# Fitting an antibody to the helices of a LuxR-family regulator

A protein surface that mixes greasy and polar side chains poses an awkward problem: a binder has to cover the hydrocarbon without cutting charged groups off from water or a bonding partner. The target here, a LuxR-family transcriptional regulator from Pseudomonas, offered such a surface, built from helices and flanking loops.

Target sequence: MKANTQQIEDSQADTPIRLTPREQQVLLWCAYGKSSWEIGQILQCQESTVNFHVGNILRKFDVSTRVAAVIKAIRYGMLAEQ

Starting antibody Fv: VH: QVQLVQSGAEVKKPGSSVKVSCKASGGSLRFFAISWVRQAPGQGLEWMGWIFPLFDKTNYAQKFQGRVIITADESSNTAYMELNSLKSEDTAVYYCAKGELVVYGDDVKIQELTLSIWGQGTMVTVSS VL: DIVLTQTPLSLPVSLGDQASISCRSSQSVVLSDGNTDFHWYLQKPGQSPKLLIYKVSNRASGVPDRFSGSGSGTDFTLKISRVEAEDLGVYFCSQTYPGLRVTFGAGTKLELK

The predicted pose of the binder on its target:
């Protein structure tokens, strides 16, 4: 439906926060409260690699905390809303 | 899309408690706030409180502080509102609603913006 | 808590009329950044409330353009340019000012003459 595309102006223009597939996975596990180390175990990569992806996520959402990124993602329907 | 389905009507005696359920589908309860709002017959809307399971955080209206307990069970994707020490004045339709949230910049303060999706309501009648 | 006062409490109309509902807050609900967390809900007979207008003037999904909201500071108005039968019901204003508890107006019943 088109209800979510126009009238909500919480901030960021809108539309194209585009996450890579890996960033999507990392963000989802952040939303489930996993640490970077735990995410690294789940995704079979190093904690430093997870932190690199988190840094990119924060920059793309224009925020400085994981919590803020998760909440923005929820508002934009980028987590389990679909 | 998210849908909210509530438990059925209840008839209670004064002094007892009621626990109304609100089952979410189409999305994980972890990621949104559930607010509870009641409406006495012929009256307006009265906000009771909300829960946001992601942060394990609740917020209660002052009128209900100490009598209301709002909880969530992520495994069943269900929120609950328990109201204790019931009085006849508690006779009402009780609604759950999905709360839209805002975060300002890096502020971790979470504030409910709107109630975008509502359950069907649960009539609770308190009579002797 | 912020008190919201709606007027009128009952608004009899004929279909096709323009309708106007006022809501006044006991204090300003405008944030320092200019955002205003003030909203309108419609409850049709026998139904749950539904979000109609959010942040003063934004229509929720599926709300026809005959509904418009306006206002600032403490004074807010909902207008319906041509009332249709499906518009009948009770309209509630609401505020969600950050750091304060959610409150609603008492409601305005839009009903046929």
């Amino acid at each position: 439906m088109k209800a979510n595309t126009q009238q909500i102006e919480d901030s960021q223009a809108d539309t194209p926060i585009r996450l890579t597939p890996r960033e999507q996975q990392v963000l989802l596990w952040c939303a489930y409260g996993k640490s970077s180390w735990e995410i690294g175990q789940i995704l079979q990569c190093q904690e430093s690699t997870v932190n690199f992806h988190v840094g990119n996520i924060l920059r793309k959402f224009d925020v400085s905390t994981r919590v803020a990124a998760v909440i923005k993602a929820i508002r934009y329907g980028m987590l389990a809303e679909q | 899309q998210v849908q909210l389905v509530q438990s059925g009507a209840e008839v209670k005696k004064p002094g007892s408690s009621v626990k109304v359920s609100c089952k979410a589908s189409g999305g994980s309860l972890r990621f949104f706030a559930i607010s509870w709002v009641r409406q006495a017959p012929g009256q307006g809307l009265e906000w009771m409180g909300w829960i946001f399971p992601l942060f394990d955080k609740t917020n209660y209206a002052q009128k209900f502080q100490g009598r209301v307990i709002i909880t969530a069970d992520e495994s069943s994707n269900t929120a609950y509102m328990e109201l204790n020490s019931l009085k006849s004045e508690d006779t009402a339709v009780y609604y759950c609603a999905k709360g839209e949230l805002v975060v300002y910049g890096d502020d971790v303060k979470i504030q409910e913006l709107t109630l975008s999706i509502w359950g069907q309501g649960t009539m609770v009648t308190v009579s002797s | 808590d912020i008190v919201l006062t709606q007027t009128p409490l009952s608004l009899p109309v004929s279909l096709g009329d323009q309708a106007s509902i006022s809501c006044r807050s006991s204090q300003s609900v405008v944030l320092s950044d200019g955002n205003t967390d003030f909203h309108w809900y419609l409850q049709k007979p026998g139904q749950s409330p539904k979000l109609l207008i959010y942040k003063v003037s934004n229509r929720a999904s599926g709300v026809p353009d005959r509904f418009s909201g306006s206002g600032s500071g403490t004074d807010f108005t909902l207008k319906i340019s041509r009332v249709e039968a499906e518009d009948l019901g009770v309209y509630f204003c609401s505020q969600t000012y950050p750091g304060l508890r959610v409150t609603f107006g008492a409601g305005t019943k839009l009903e046929l003459k």

Everything said here about structure and binding came from computational prediction, with nothing measured. Binder residues are labelled VH or VL, and numbering runs sequentially along each chain rather than following an antibody scheme.

At the start, CDR-H1 lay against target Ala31, Tyr32 and Ile74, while CDR-H2 and CDR-H3 converged on target Ile71. VL Tyr54 met target Ile8. A script chose the mutations, applying each set to the best design so far, called the template.

## CDR-H1 and the outskirts of the site

The first design combined VH Phe31Tyr with VL Asn58Asp. The phenylalanine had rested on target Ala31, Tyr32 and Ile74, while the asparagine had no regular partner. The predicted grip loosened. No reliable pose emerged, so the contacts could not show which mutation was responsible.

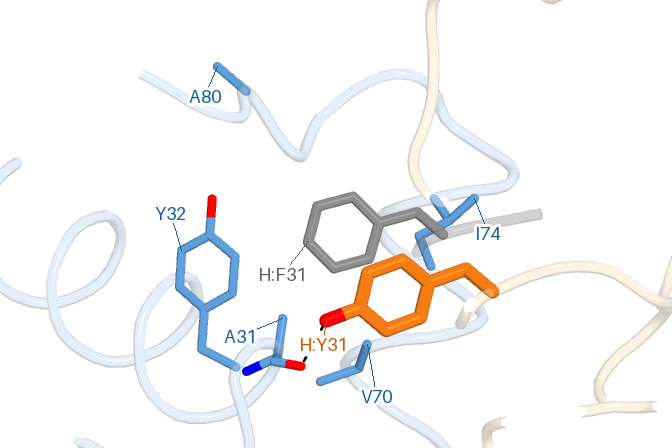
VH Phe31Tyr, with the old side chain in gray, the new one in orange, and target residues including Ala31, Tyr32 and Ile74 in blue. In every panel, a dashed line is a polar contact in that particular model; the text follows the consensus of the predictions, so the two can differ.

VH Phe31Tyr was next paired with VH Leu113Phe, changing the same ring and a leucine with no lasting target contact. Adding these was expected to weaken binding. The pose was again uncertain. The shared mutation suggested that a hydroxyl was unwelcome on this largely nonpolar patch.

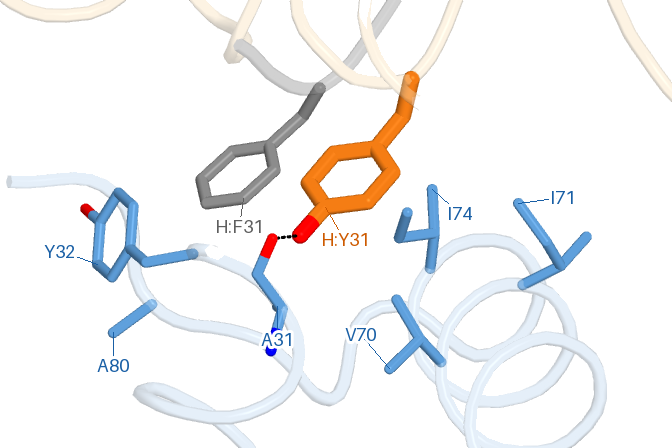
VH Phe31Tyr among target Ala31, Tyr32, Ile71 and Ile74.

VH Ser28Thr and VH Thr114Ile replaced a serine that grazed target Tyr32 and a threonine without a stable contact. Predicted binding improved, and this design became the template. In a shifted pose, VH Thr28 lay against target Glu81 and hydrogen-bonded to it, VH Ile114 met target Ile8, and VH Val108 reached target Ile71. Either the polar bond or the added hydrophobic contact could have helped.

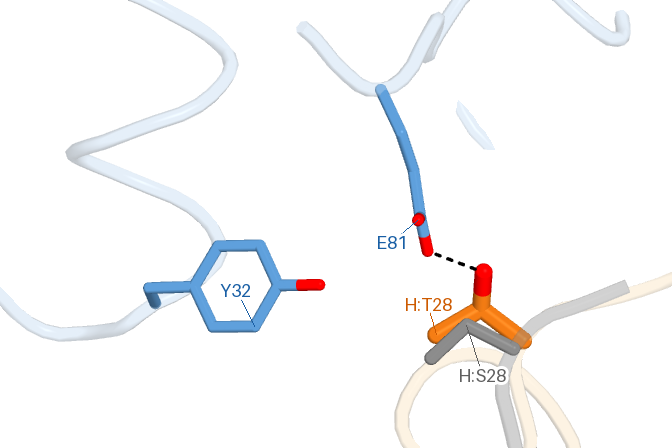
VH Ser28Thr near target Tyr32 and Glu81, with the old binder overlaid on the new pose.

VH Arg30Leu and VH Phe31Gln changed two neighbours. The arginine had hydrogen-bonded to the backbone of target Ala31 and leaned on Tyr32; the ring had touched target Leu28, Ala31, Tyr32, Ile74 and Leu79. Carrying both mutations, the binder was predicted to attach far less firmly. It could not be placed reliably, plausibly because leucine's side chain cannot donate that bond and glutamine is a polar substitute for a greasy ring.

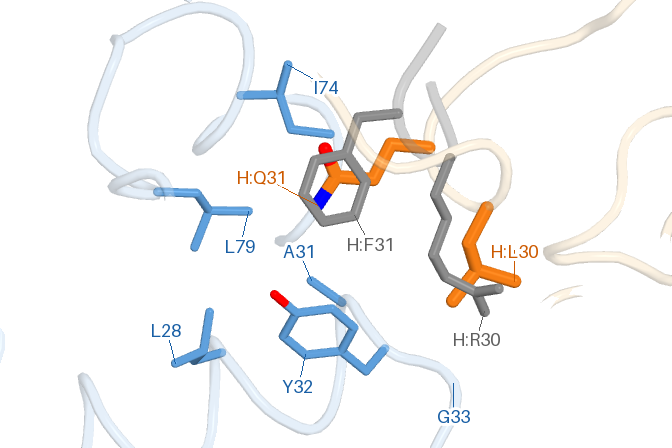
VH Arg30Leu and Phe31Gln beside target Leu28, Ala31, Tyr32, Ile74 and Leu79.

VH Val102Ala trimmed a CDR-H3 residue that only brushed target Arg75. Modelled binding remained comparable, and the template was kept. Alanine brushed the same arginine, although the pose moved and VL Leu51 left target Ile8. Valine's extra methyl groups apparently contributed little.

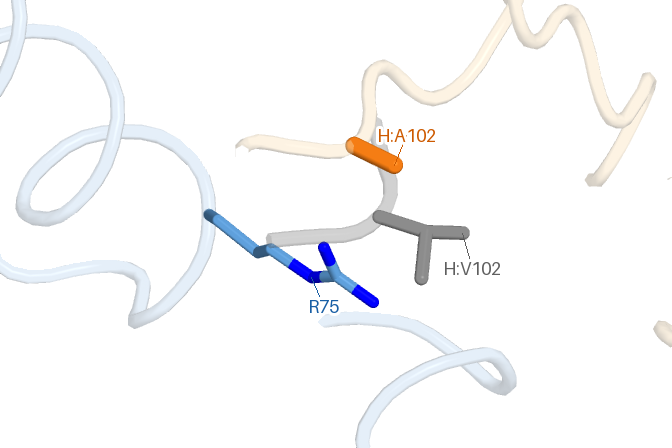
VH Val102Ala next to target Arg75.

VL Arg59Gly removed a CDR-L2 side chain that had no consistent hold on the target. The computed grip stayed about as it was, so the mutation was not retained. Glycine found no partner either, and a new backbone hydrogen bond from VH Val103 to target Arg75 brought no evident benefit.

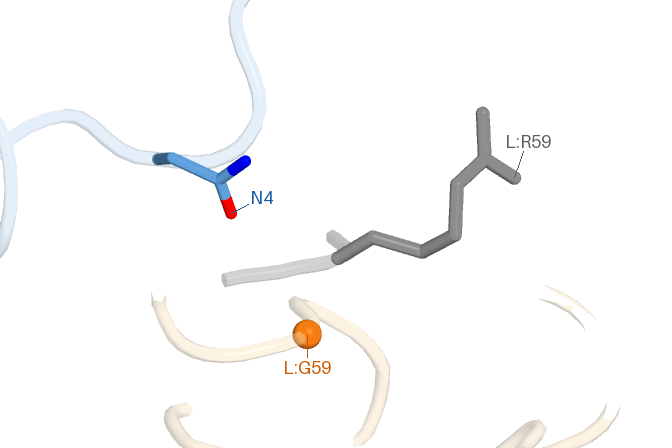
VL Arg59Gly with target Asn4.

## CDR-H2 and neighbouring CDR-H1

VH Phe55Leu replaced a ring that sat against target Val67 and Ile71. The mutation was expected to make binding tighter, and it entered the template. Leucine only skimmed target Val67, but the pose adjusted and VH Phe31 gained contact with target Glu81. The smaller residue may have let the neighbouring loop settle better.

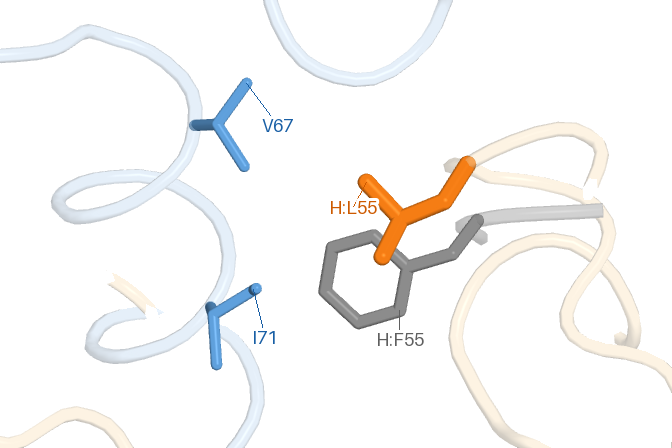
VH Phe55Leu beside target Val67 and Ile71.

VH Leu54Tyr and VH Leu55Lys followed. The first leucine had lightly touched target Ala31, Val70 and Ile74, and the second target Val67. Predicted binding fell sharply, leaving no trustworthy pose. A bulky ring and a charge may each have been hard to accommodate beside these nonpolar residues.

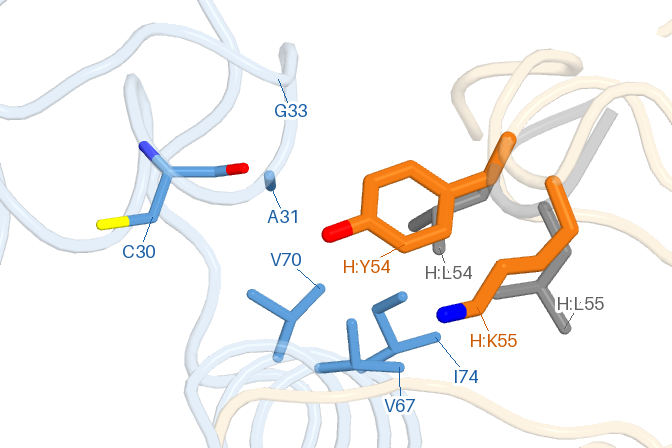
VH Leu54Tyr and Leu55Lys overlaid on the earlier pose, near target Ala31, Val67, Val70 and Ile74.

Another design carried VH Thr28Lys, VH Gly105Tyr and VL Asn35Asp. The threonine had hydrogen-bonded to target Glu81, the glycine had grazed target Val63, and the asparagine had no regular contact. This binder was predicted to attach less firmly. Lysine merely brushed target Tyr32, and the other new residues found no partners. As the pose shifted, VH Phe31 lost target Glu81 and VL Tyr54 lost target Ile8. No salt bridge replaced the threonine's bond, which may explain part of the decline.

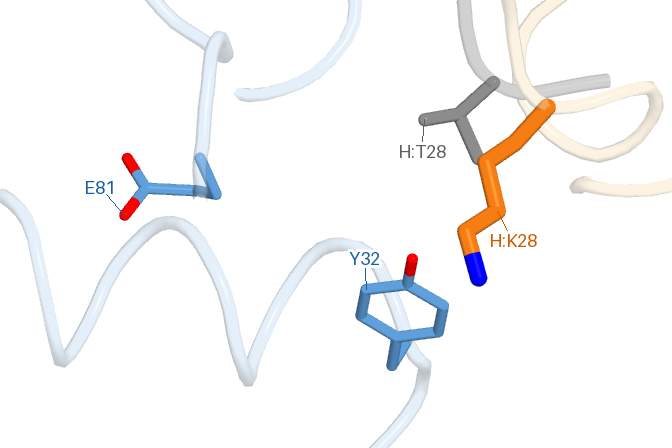
VH Thr28Lys with target Tyr32 and Glu81.

VH Gly27His, VH Arg30Trp and VL Asp33Ile came together. The glycine had just reached target Glu81, the arginine had held target Tyr32 and the Ala31 backbone, and the aspartate had no stable partner. Modelled binding deteriorated greatly, and the pose was unresolved. Losing the arginine's hydrogen bond was again a plausible cause, though not an isolated one.

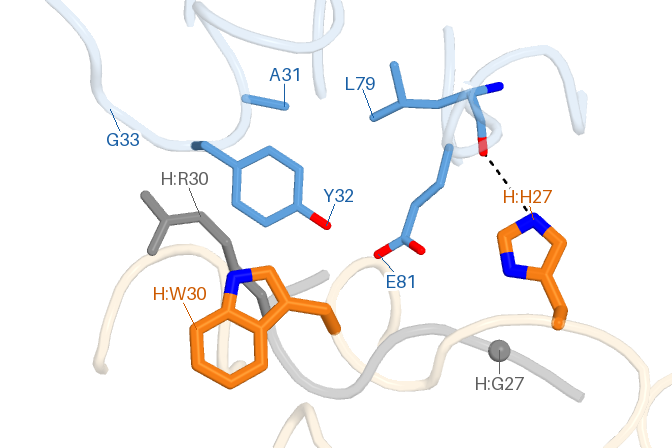
VH Gly27His and Arg30Trp near target Ala31, Tyr32 and Glu81.

VH Phe31Met and VH Leu54Ser altered the ring spanning target Ala31, Tyr32, Ile74, Leu79 and Glu81, along with the leucine skimming target Ala31, Val70 and Ile74. The predicted grip loosened severely. No dependable pose remained; flexible methionine and small, polar serine probably covered this patch poorly.

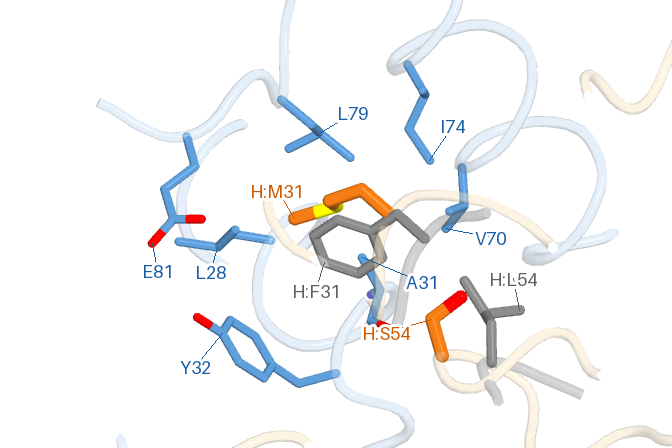
VH Phe31Met and Leu54Ser with target Ala31, Tyr32, Val70, Ile74 and Leu79.

VH Phe31Tyr and VH Leu54Met replaced those same two residues, starting from the same contacts. Adding them was expected to make binding much weaker. The binder's placement was uncertain, as in the other designs with this tyrosine, which strengthened the suspicion against its hydroxyl without clearing the methionine.

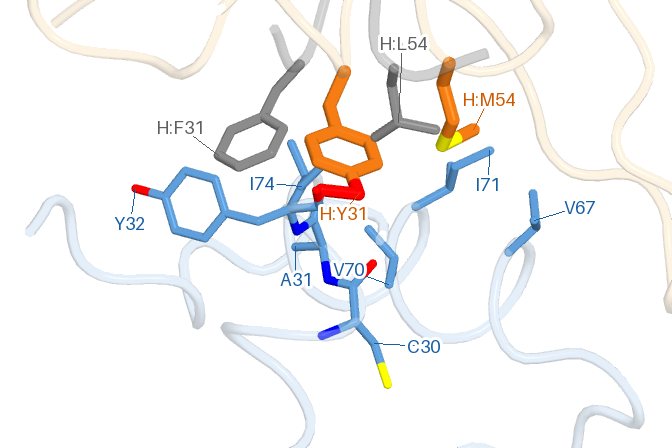
VH Phe31Tyr and Leu54Met with target Ala31, Tyr32, Val70 and Ile74.

## CDR-H3 and the shared helical face

VH Val103Ile arrived with VH Glu112Asp and VL Asp37Tyr. The valine had rested on target Ile71 and Lys72, while neither acid made lasting contact. Predicted binding improved greatly, and all three mutations joined the template. In the shifted pose, VH Ile103 lay against target Lys72, Arg75 and Tyr76. VH Leu54 gained target Val70, VH Leu101 gained target Ile74, and VH Val108 traded target Val67 for Lys72.

Lysine and arginine have hydrocarbon stems that a longer aliphatic side chain can cover. That made isoleucine the likeliest contributor, although its companions, still without steady target contacts, could have reshaped the loops.

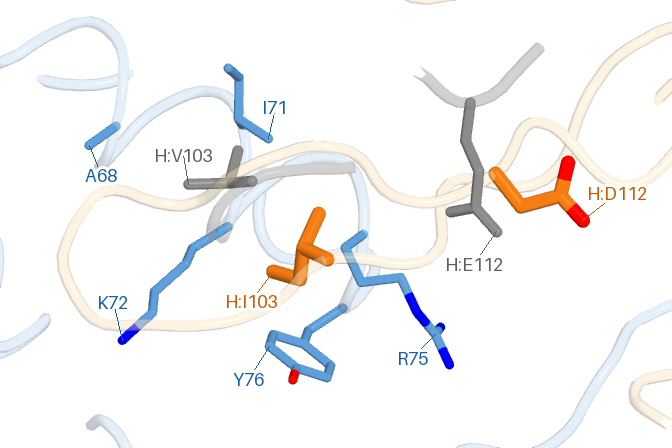
VH Val103Ile and Glu112Asp with target Ile71, Lys72, Arg75 and Tyr76.

VH Phe31Leu, VH Gly105Asp and VL Ser61Gly changed the ring on the target's Ala31 patch, a now unengaged glycine, and a serine whose backbone hydrogen-bonded to that of target Gln7. Carrying these, the binder was predicted to attach far less firmly. VH Leu31 kept only target Ala31, the aspartate found no partner, and VL Gly61 just grazed target Gln6 and Gln7. Despite new contacts elsewhere with target Tyr32 and Ile71, VH Leu101 lost target Ile74 and its backbone bond to Arg75. Leucine seemed too small to stand in for the ring.

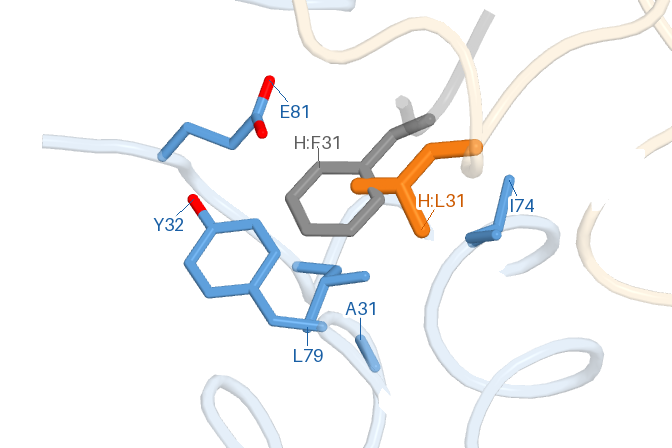
VH Phe31Leu beside target Ala31, Tyr32, Ile74, Leu79 and Glu81.

VH Leu54Arg, made alone, replaced the leucine resting on target Val70. Computed binding deteriorated steeply, with no credible pose. Here the loss belonged to one mutation, most likely because it pushed a long, charged side chain into a hydrophobic spot.

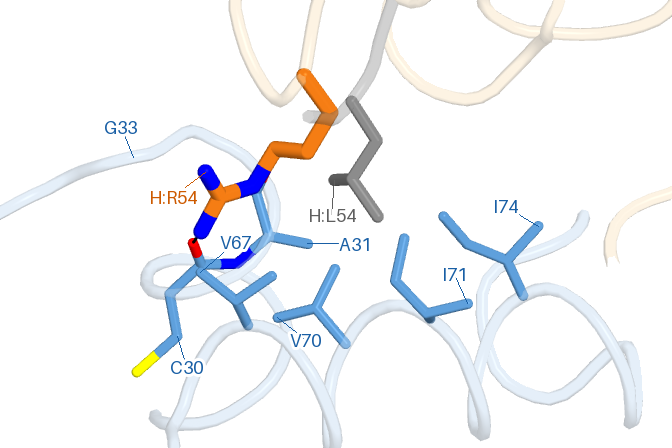
VH Leu54Arg among target Ala31, Val67, Val70, Ile71 and Ile74.

VH Phe31Leu was then paired with VL Tyr97Leu. The phenylalanine had covered its usual patch, whereas the tyrosine had no regular target contact. The modelled grip loosened greatly. VH Leu31 reached only target Ala31 and Ile74, and VL Leu97 stayed unengaged. The shifted binder gained contacts with target Ile71, but CDR-H3 lost contacts with target Ala68, Ile74 and Arg75. The ring may therefore have helped to position CDR-H3 too.

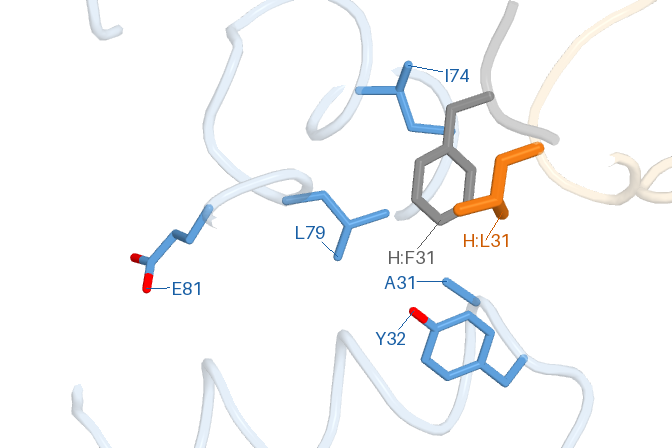
VH Phe31Leu with target Ala31, Tyr32, Ile74, Leu79 and Glu81.

VH Phe32Leu, Val102Ser and Gly105Asp changed residues with little direct involvement: only the valine brushed the target, at Ile8. Adding them was expected to make binding much weaker. None of the replacements made stable contact, and the pose moved. VH Asp106 gained target Val63 and Ser64, but VH Ile103 exchanged target Arg75 for Ile71, VH Leu101 lost target Ile74, and VH Phe31 lost target Glu81. The mutated residues' own contacts did not explain so large a loss; altered loop shape might.

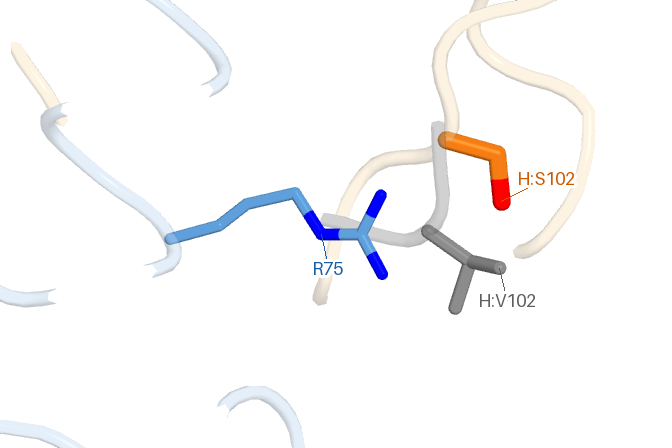
VH Val102Ser near target Arg75, with the old binder overlaid on the new pose.

VH Phe31Leu and VH Glu100Ile replaced the same CDR-H1 ring and a glutamate lying against target Ile8. Predicted binding was greatly reduced. Leucine held only target Ala31 and Ile74, and isoleucine found no partner. The shifted pose added contacts with target Tyr32 and Ile71, but VH Thr28 lost its bond to target Glu81, and VH Leu101 lost target Ile74 and its bond to Arg75. The missing ring was again a likely contributor.

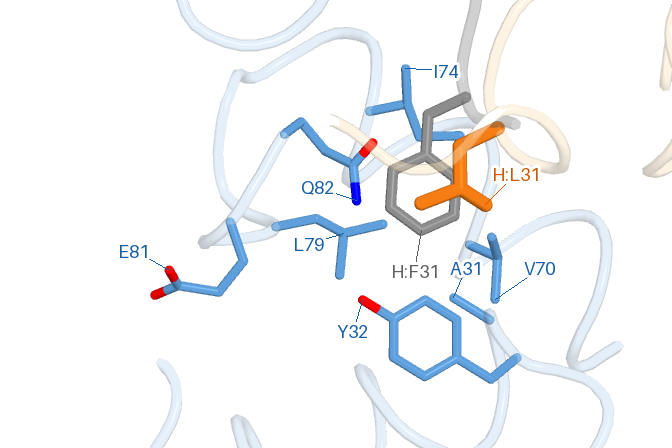
VH Phe31Leu amid target Ala31, Tyr32, Val70, Ile74, Leu79 and Glu81.

## The whole interface

The best design was the template formed when VH Val103Ile, VH Glu112Asp and VL Asp37Tyr joined VH Ser28Thr, Thr114Ile and Phe55Leu. It was predicted to bind far better than the starting antibody, with a confidently modelled interface.

Its sequence: VH: QVQLVQSGAEVKKPGSSVKVSCKASGGTLRFFAISWVRQAPGQGLEWMGWIFPLLDKTNYAQKFQGRVIITADESSNTAYMELNSLKSEDTAVYYCAKGELVIYGDDVKIQDLILSIWGQGTMVTVSS VL: DIVLTQTPLSLPVSLGDQASISCRSSQSVVLSDGNTYFHWYLQKPGQSPKLLIYKVSNRASGVPDRFSGSGSGTDFTLKISRVEAEDLGVYFCSQTYPGLRVTFGAGTKLELK

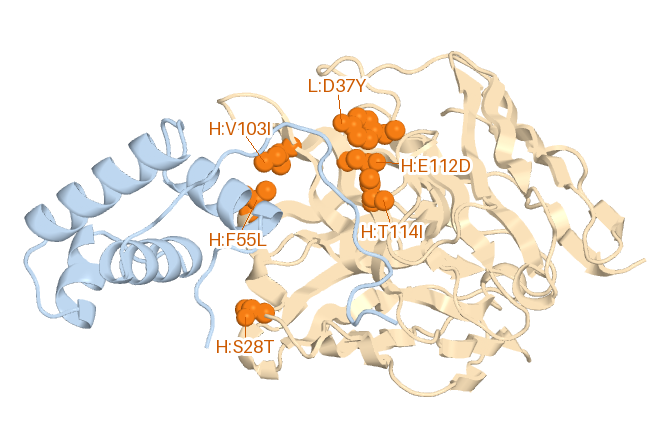
The whole complex, with the target in pale blue, the binder in pale orange and side chains that differ from the start as orange spheres.

In CDR-H1, the predictions favored phenylalanine at VH 31, spread across target Ala31, Tyr32, Ile74, Leu79 and Glu81. Every design with tyrosine, glutamine, methionine or leucine there fared worse, although each carried other mutations. Beside the ring they favored hydrogen-bond donors: VH Thr28 for target Glu81 and VH Arg30 for the target's Ala31 backbone.

Along the helix, they favored aliphatic side chains: VH Leu54 on target Val70, VH Leu101 on target Ile74 and Arg75, VH Ile103 on target Lys72, Arg75 and Tyr76, and VH Val108 on target Ala68, Ile71 and Lys72. Leucine was preferred to phenylalanine at VH 55. Near the target's N-terminus, VH Glu100, VH Ile114 and VL Tyr54 gathered around target Ile8, while VL Tyr54 and Ser61 hydrogen-bonded to the target backbone at Glu9 and Gln7, respectively.

The predictions argued against arginine at VH 54 and, less directly, against bulky or polar replacements for the CDR-H2 leucines. Extra contact with target Ile71 did not rescue designs that lost contacts with Ile74 and Arg75, so the favored binder kept both its CDR-H1 ring and its CDR-H3 hold on that end of the helix.